Engineer: The target is a bacterial allophanate hydrolase C-terminal domain-containing protein: MTNSQNPPSDSSIAIQVAVVGAHLTGQPLNHQLTSRNATLVKATHTAPIYKLFALAGTVPAKPGLVRVDPNLEQGVSIEVEVWAMSESAFGSFVAEIPSPLGIGTLILEDNESVKGFICEPYGLINVRDISSYGGWRAYLADLA

The starting minibinder is: NSKSVSERVREAARRLAEAYVKSGDNPVVIVEFYRLLIEEGFTDEELNQVNELFKEEYERLKQ

Analyst: All structures here, and all gains, losses and neutral effects, are computed estimates rather than measurements.

Engineer: Does Ile30Tyr in the binder improve binding?

Analyst: Yes, predicted binding improves, and this variant becomes the incumbent, the best design so far. The start has no reliable placement on the target, whereas Tyr30, on binder helix 2, now rests against target loop residues Pro28 and Pro60. Aromatic rings stack well on prolines, which may explain the gain.

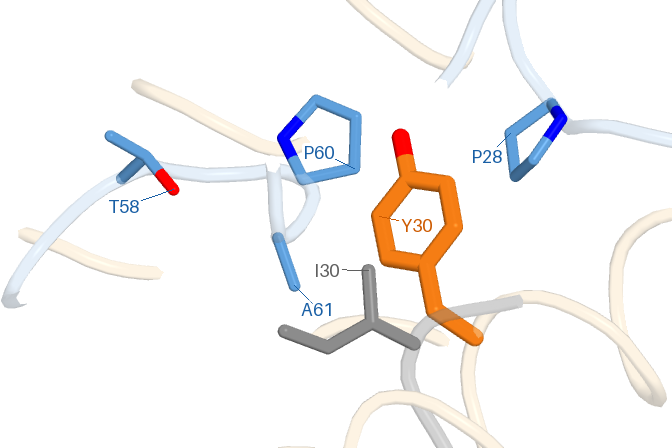
Ile30Tyr near target Pro28 and Pro60, with the old side chain gray, the new one orange and target residues blue. Throughout, dashed lines are the polar contacts of just the one model drawn; only those that persist from model to model count as bonds in the text.

Engineer: Briefly: Tyr34Arg with Lys55Arg, and binding?

Analyst: They impair it severely in the prediction. Binder Tyr34, on helix 2, lies against target Gln27 and Pro28, while Lys55, on binder helix 3, only grazes target Val59. With both arginines the binding mode becomes uncertain, and neither swap can be blamed alone.

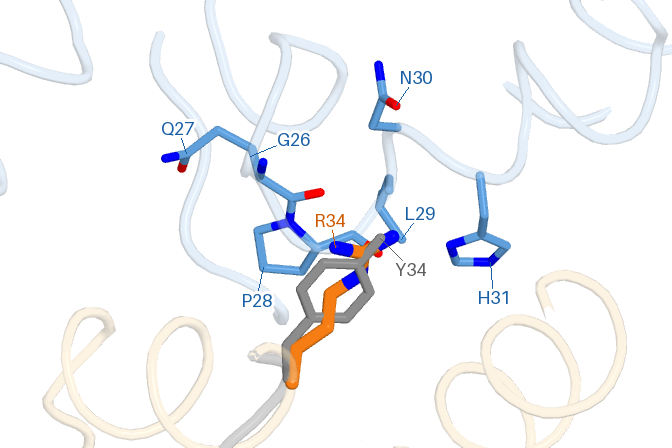
Tyr34Arg overlaid on the incumbent's pose, near target Gln27 and Pro28.

Engineer: If the Asn48Ser variant were made, would it lose grip?

Analyst: No, its modelled grip stays about the same, so the incumbent stands. Asn48 on binder helix 3 brushes target His31 and Gln32; serine brushes only His31. Binder Asp44 gains a hydrogen bond to the backbone of target Ser35, without evident net benefit.

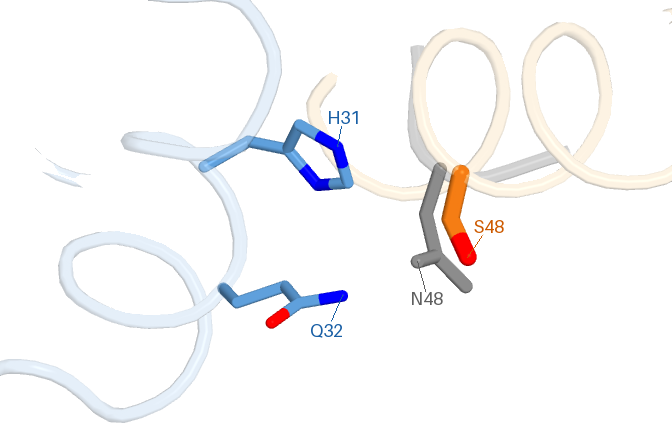
Asn48Ser beside target His31 and Gln32.

Engineer: What happens to affinity when Tyr30Arg and Tyr34Phe are introduced?

Analyst: Predicted affinity falls sharply. The incumbent's two tyrosines cover target Gln27, Pro28 and Pro60, and the variant finds no dependable position. Arginine may suit the prolines poorly, though the two swaps are not separated.

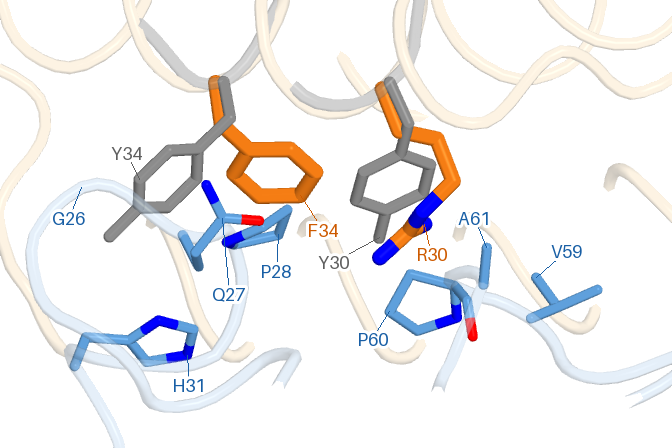
Tyr30Arg and Tyr34Phe overlaid on the incumbent's pose, near target Gln27, Pro28 and Pro60.

Engineer: What would you expect from Pro27Ala with Gln49Glu?

Analyst: Expect weaker binding, likely. Pro27 on binder helix 2 nestles against target Ala61, Leu140 and Leu143, while Gln49 on binder helix 3 has no steady partner. The variant cannot be placed reliably. Lost nonpolar packing is a plausible cause, but the added charge could also matter.

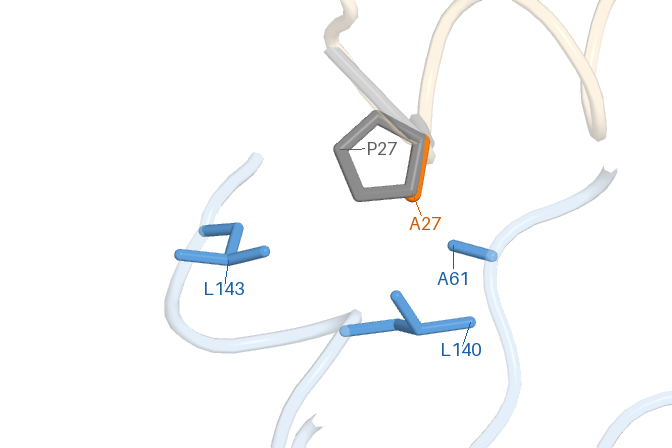
Pro27Ala near target Ala61, Leu140 and Leu143.

Engineer: Is the Asn48Trp variant a stronger or weaker binder than the incumbent?

Analyst: Weaker, by prediction. The binder's light touch on target His31 and Gln32 gives way to an uncertain pose. Since serine is tolerated here, tryptophan is probably too bulky beside this target helix.

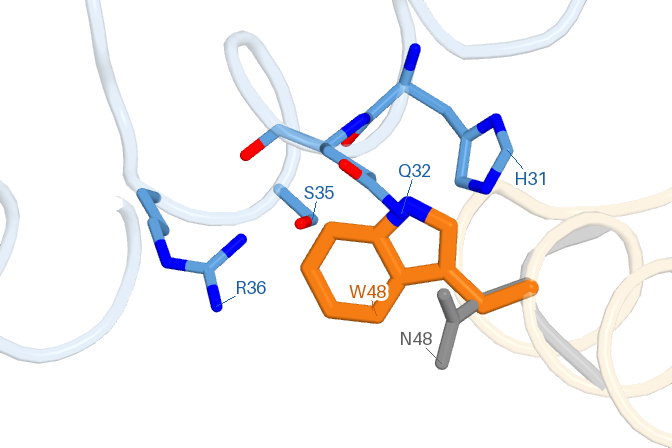
Asn48Trp overlaid on the incumbent's pose, near target His31, Gln32 and Ser35.

Engineer: Does Val28Leu improve binding?

Analyst: No, it makes computed binding worse. Val28 on binder helix 2 meets target Leu143 and Ala144, and with leucine the placement becomes doubtful. Both side chains are nonpolar, so leucine's extra length or different branching may fit poorly.

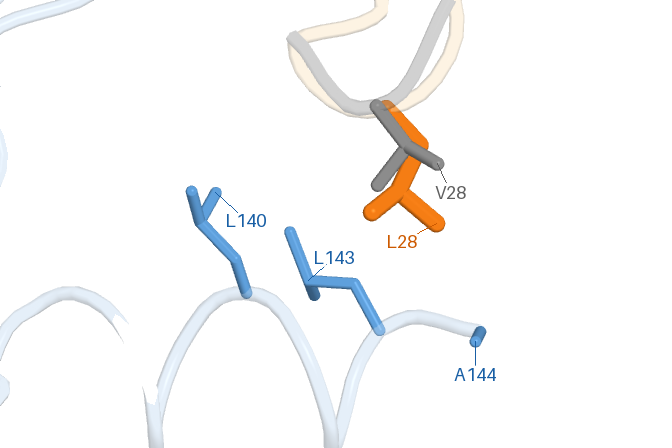
Val28Leu near target Leu143 and Ala144.

Engineer: Briefly: Tyr58Ile and binding?

Analyst: It impairs predicted binding. Tyr58 on binder helix 3 leans on target Val59, and the isoleucine variant has no settled placement. A shorter side chain may not reach that loop as well as the ring does.

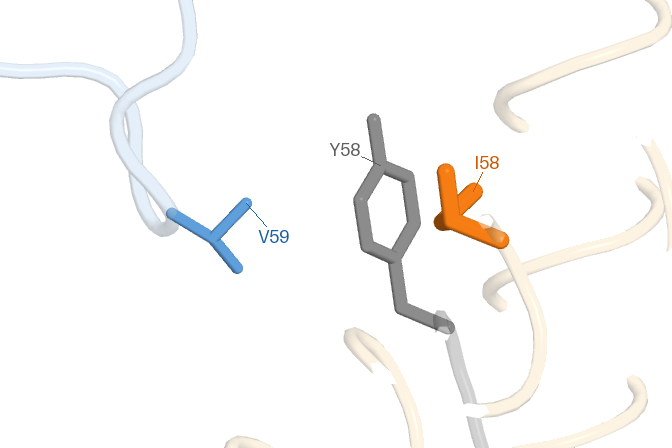
Tyr58Ile beside target Val59.

Engineer: If a variant with Leu47Val and Phe54Met were made, would it lose grip?

Analyst: No, its predicted grip tightens greatly, and both swaps enter the incumbent. These helix 3 positions keep their partners, target His31 and Val59 respectively. New packing appears elsewhere: binder Tyr34 on target Gly26, binder Ile38 on target His31, and binder Asp44 on target Thr34. The helices may seat better, but neither swap earns the credit alone.

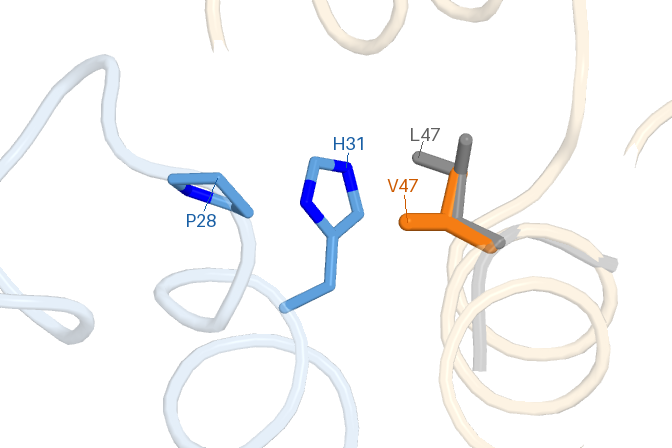
Leu47Val near target Pro28 and His31.

Engineer: What happens to affinity with Asp44Asn?

Analyst: Computed affinity falls steeply. Asp44 on binder helix 3 hydrogen-bonds to target His31, Thr34 and the Ser35 backbone; asparagine merely rests against Ser35. Binder Asn48 also loses its bond to the target His31 backbone. Asparagine is nearly aspartate's size, so the charged carboxylate appears to matter.

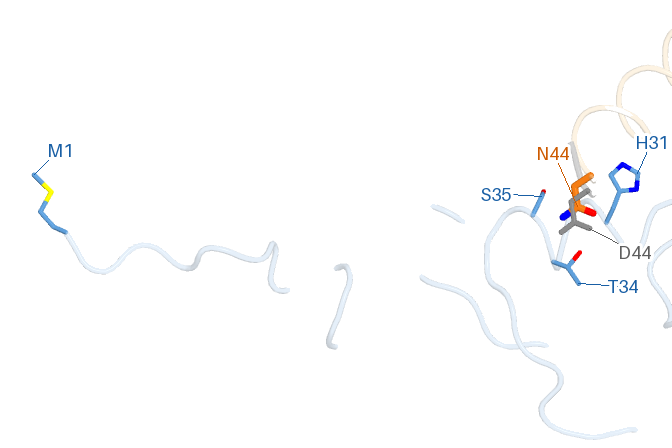
Asp44Asn near target His31, Thr34 and Ser35.

Engineer: What would you expect from Asp44Ser?

Analyst: Expect much weaker binding. Serine keeps a hydrogen bond to target His31 but gives up target Thr34 and Ser35. Binder Tyr34 and Asn48 lose hydrogen bonds too, suggesting that one short hydroxyl cannot support the surrounding polar network.

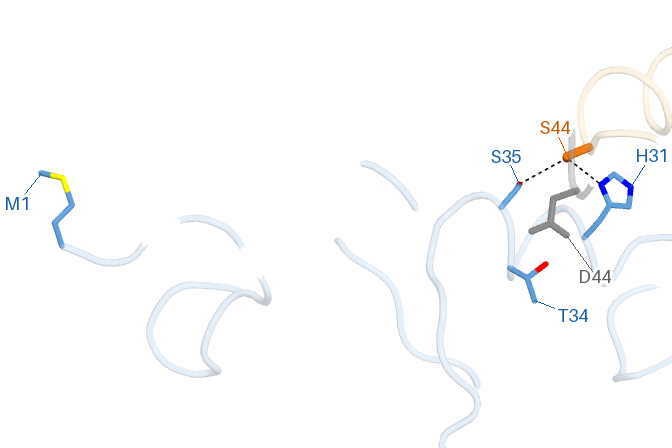
Asp44Ser near target His31, Thr34 and Ser35.

Engineer: Is the Pro27Gly variant stronger or weaker than the incumbent?

Analyst: Far weaker, as modelled. Glycine only skims target Ala61 and Leu140 and loses Leu143, while binder Tyr34 and Ile38 part from target His31. Binder Tyr20 gains bonds to the target backbone at Thr58 and Ala61, and binder Val28 reaches target Leu140, without making up the loss. Proline's ring probably supplies both packing and rigidity.

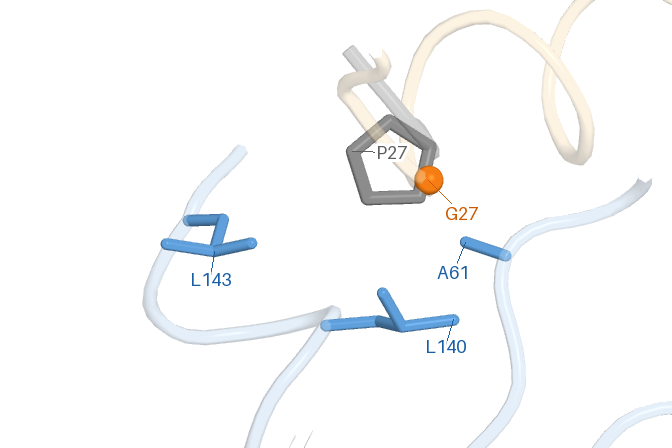
Pro27Gly near target Ala61, Leu140 and Leu143.

Engineer: Does Asp44Gln with Asn48His improve binding?

Analyst: No, predicted binding gets far worse. Binder Gln44 retains only a hydrogen bond to target Thr34. Binder His48 just grazes target His31, where asparagine bonds to that residue's backbone and to Ser35. Binder Tyr34 and Ile38 lose target His31 too. The larger side chains may crowd this site, though their shares are unknown.

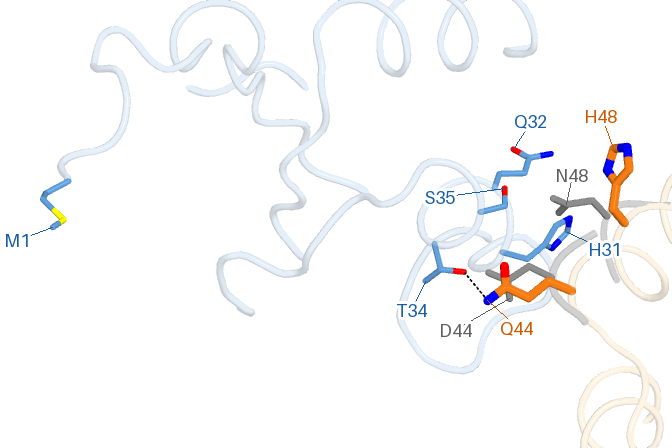
Asp44Gln and Asn48His near target His31, Thr34 and Ser35.

Engineer: Briefly: Tyr34Thr with Tyr58Arg, and binding?

Analyst: They badly impair computed binding. Binder Tyr34 covers target Gly26, Gln27, Pro28 and His31, hydrogen-bonding to the last, and binder Tyr58 covers target Val59. The variant lacks a trustworthy pose, so contacts cannot say which swap hurts.

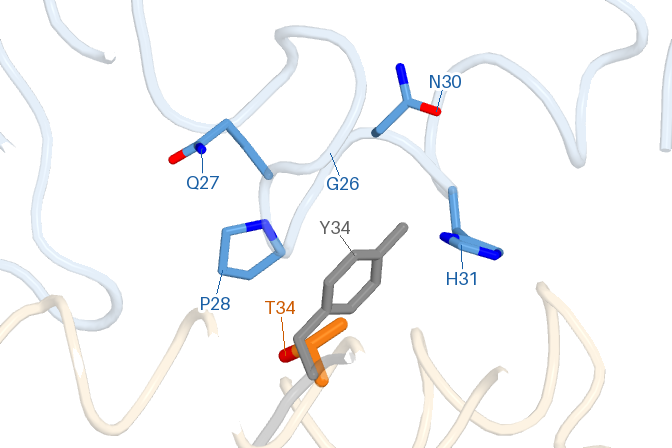
Tyr34Thr overlaid on the incumbent's pose, near target Pro28 and His31.

Engineer: If the Tyr34Ile variant were made, would it lose grip?

Analyst: No, its modelled grip tightens, and it becomes the incumbent. Binder Ile34 touches only target Pro28, dropping tyrosine's other contacts, and binder Asp44 loses its bond to the target Ser35 backbone. These contacts do not explain the gain.

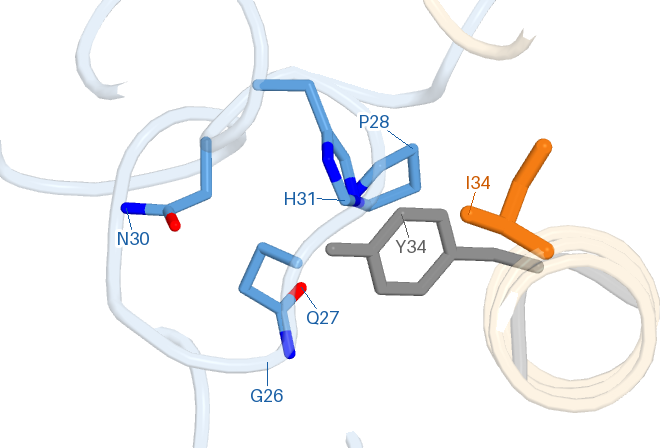
Tyr34Ile near target Pro28 and His31.

Engineer: What happens to affinity with Tyr30Gln and Ile34Tyr?

Analyst: Predicted affinity falls greatly. Binder Gln30 keeps target Pro60 and bonds to the Ala61 backbone but loses Pro28, which binder position 34 still touches. Binder Lys55 gains target Val59, while binder Ile38, Asp44 and Asn48 lose interactions with target His31. Undoing the previous gain probably contributes, as may removing the ring at position 30.

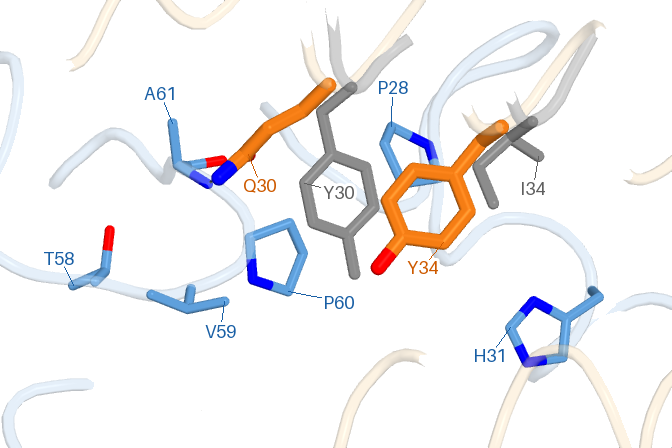
Tyr30Gln and Ile34Tyr near target Pro28, Pro60 and Ala61.

Engineer: What would you expect from Val28Gly?

Analyst: Expect weaker binding, likely. Glycine leaves target Leu143 and Ala144 and finds no stable contact. With leucine also worse, this binder position seems to prefer valine's size and shape.

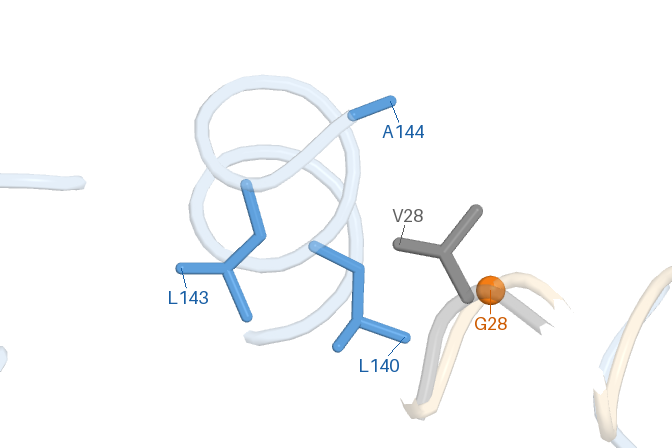
Val28Gly near target Leu143 and Ala144.

Engineer: Is the Tyr30Pro variant stronger or weaker than the incumbent?

Analyst: Far weaker, by prediction. The binder's aromatic ring across target Pro28 and Pro60 is gone, and no convincing pose remains. Proline lacks tyrosine's reach and may also distort helix 2.

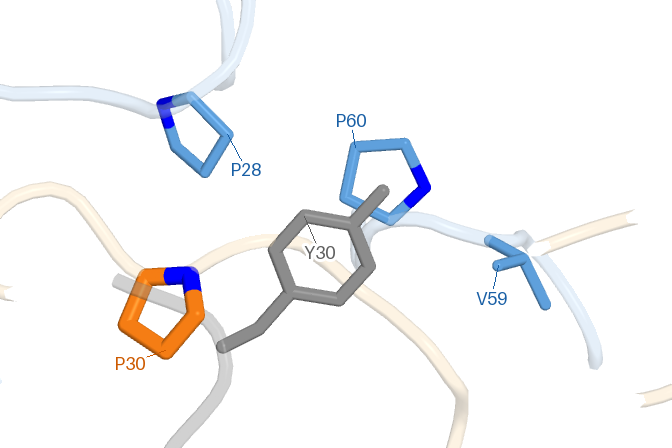
Tyr30Pro overlaid on the incumbent's pose, near target Pro28 and Pro60.

Engineer: Which variant is best overall?

Analyst: The one carrying Ile30Tyr, Tyr34Ile, Leu47Val and Phe54Met, with a confidently modelled interface and far better predicted binding than the start: NSKSVSERVREAARRLAEAYVKSGDNPVVYVEFIRLLIEEGFTDEEVNQVNELMKEEYERLKQ

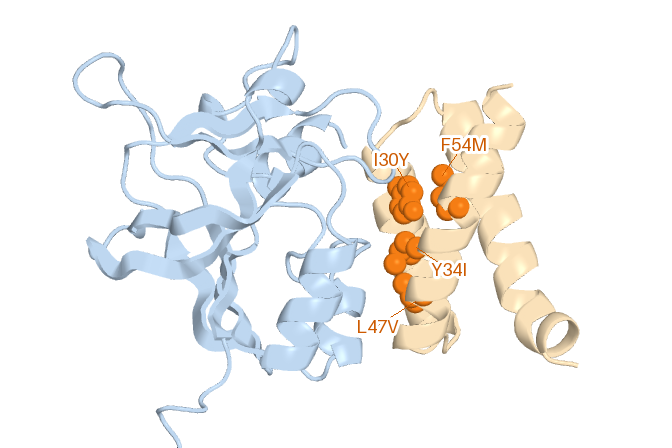
The final complex, with the target pale blue, the binder pale orange and side chains differing from the start as orange spheres.

Engineer: What does this target want from a binder?

Analyst: On binder helix 2, the predictions favor close packing: Pro27 and Val28 around target Leu143, aromatic Tyr30 across target Pro28 and Pro60, aliphatic Val31 and Ile34 on target Pro28, and Ile38 on target His31.

On binder helix 3, they favor Asp44 hydrogen-bonding to target His31 and Thr34, with a small polar residue at 48. Val47 and Met54, favored as a pair, meet target His31 and Val59, and binder Tyr58 also covers Val59. Binder Asn51 bonds to the target Pro28 backbone, though no variant probes it.

They disfavor replacing binder Asp44, even with asparagine, trimming Pro27, resizing Val28, adding bulk at 48, and removing the aromatic rings at 30 or 58.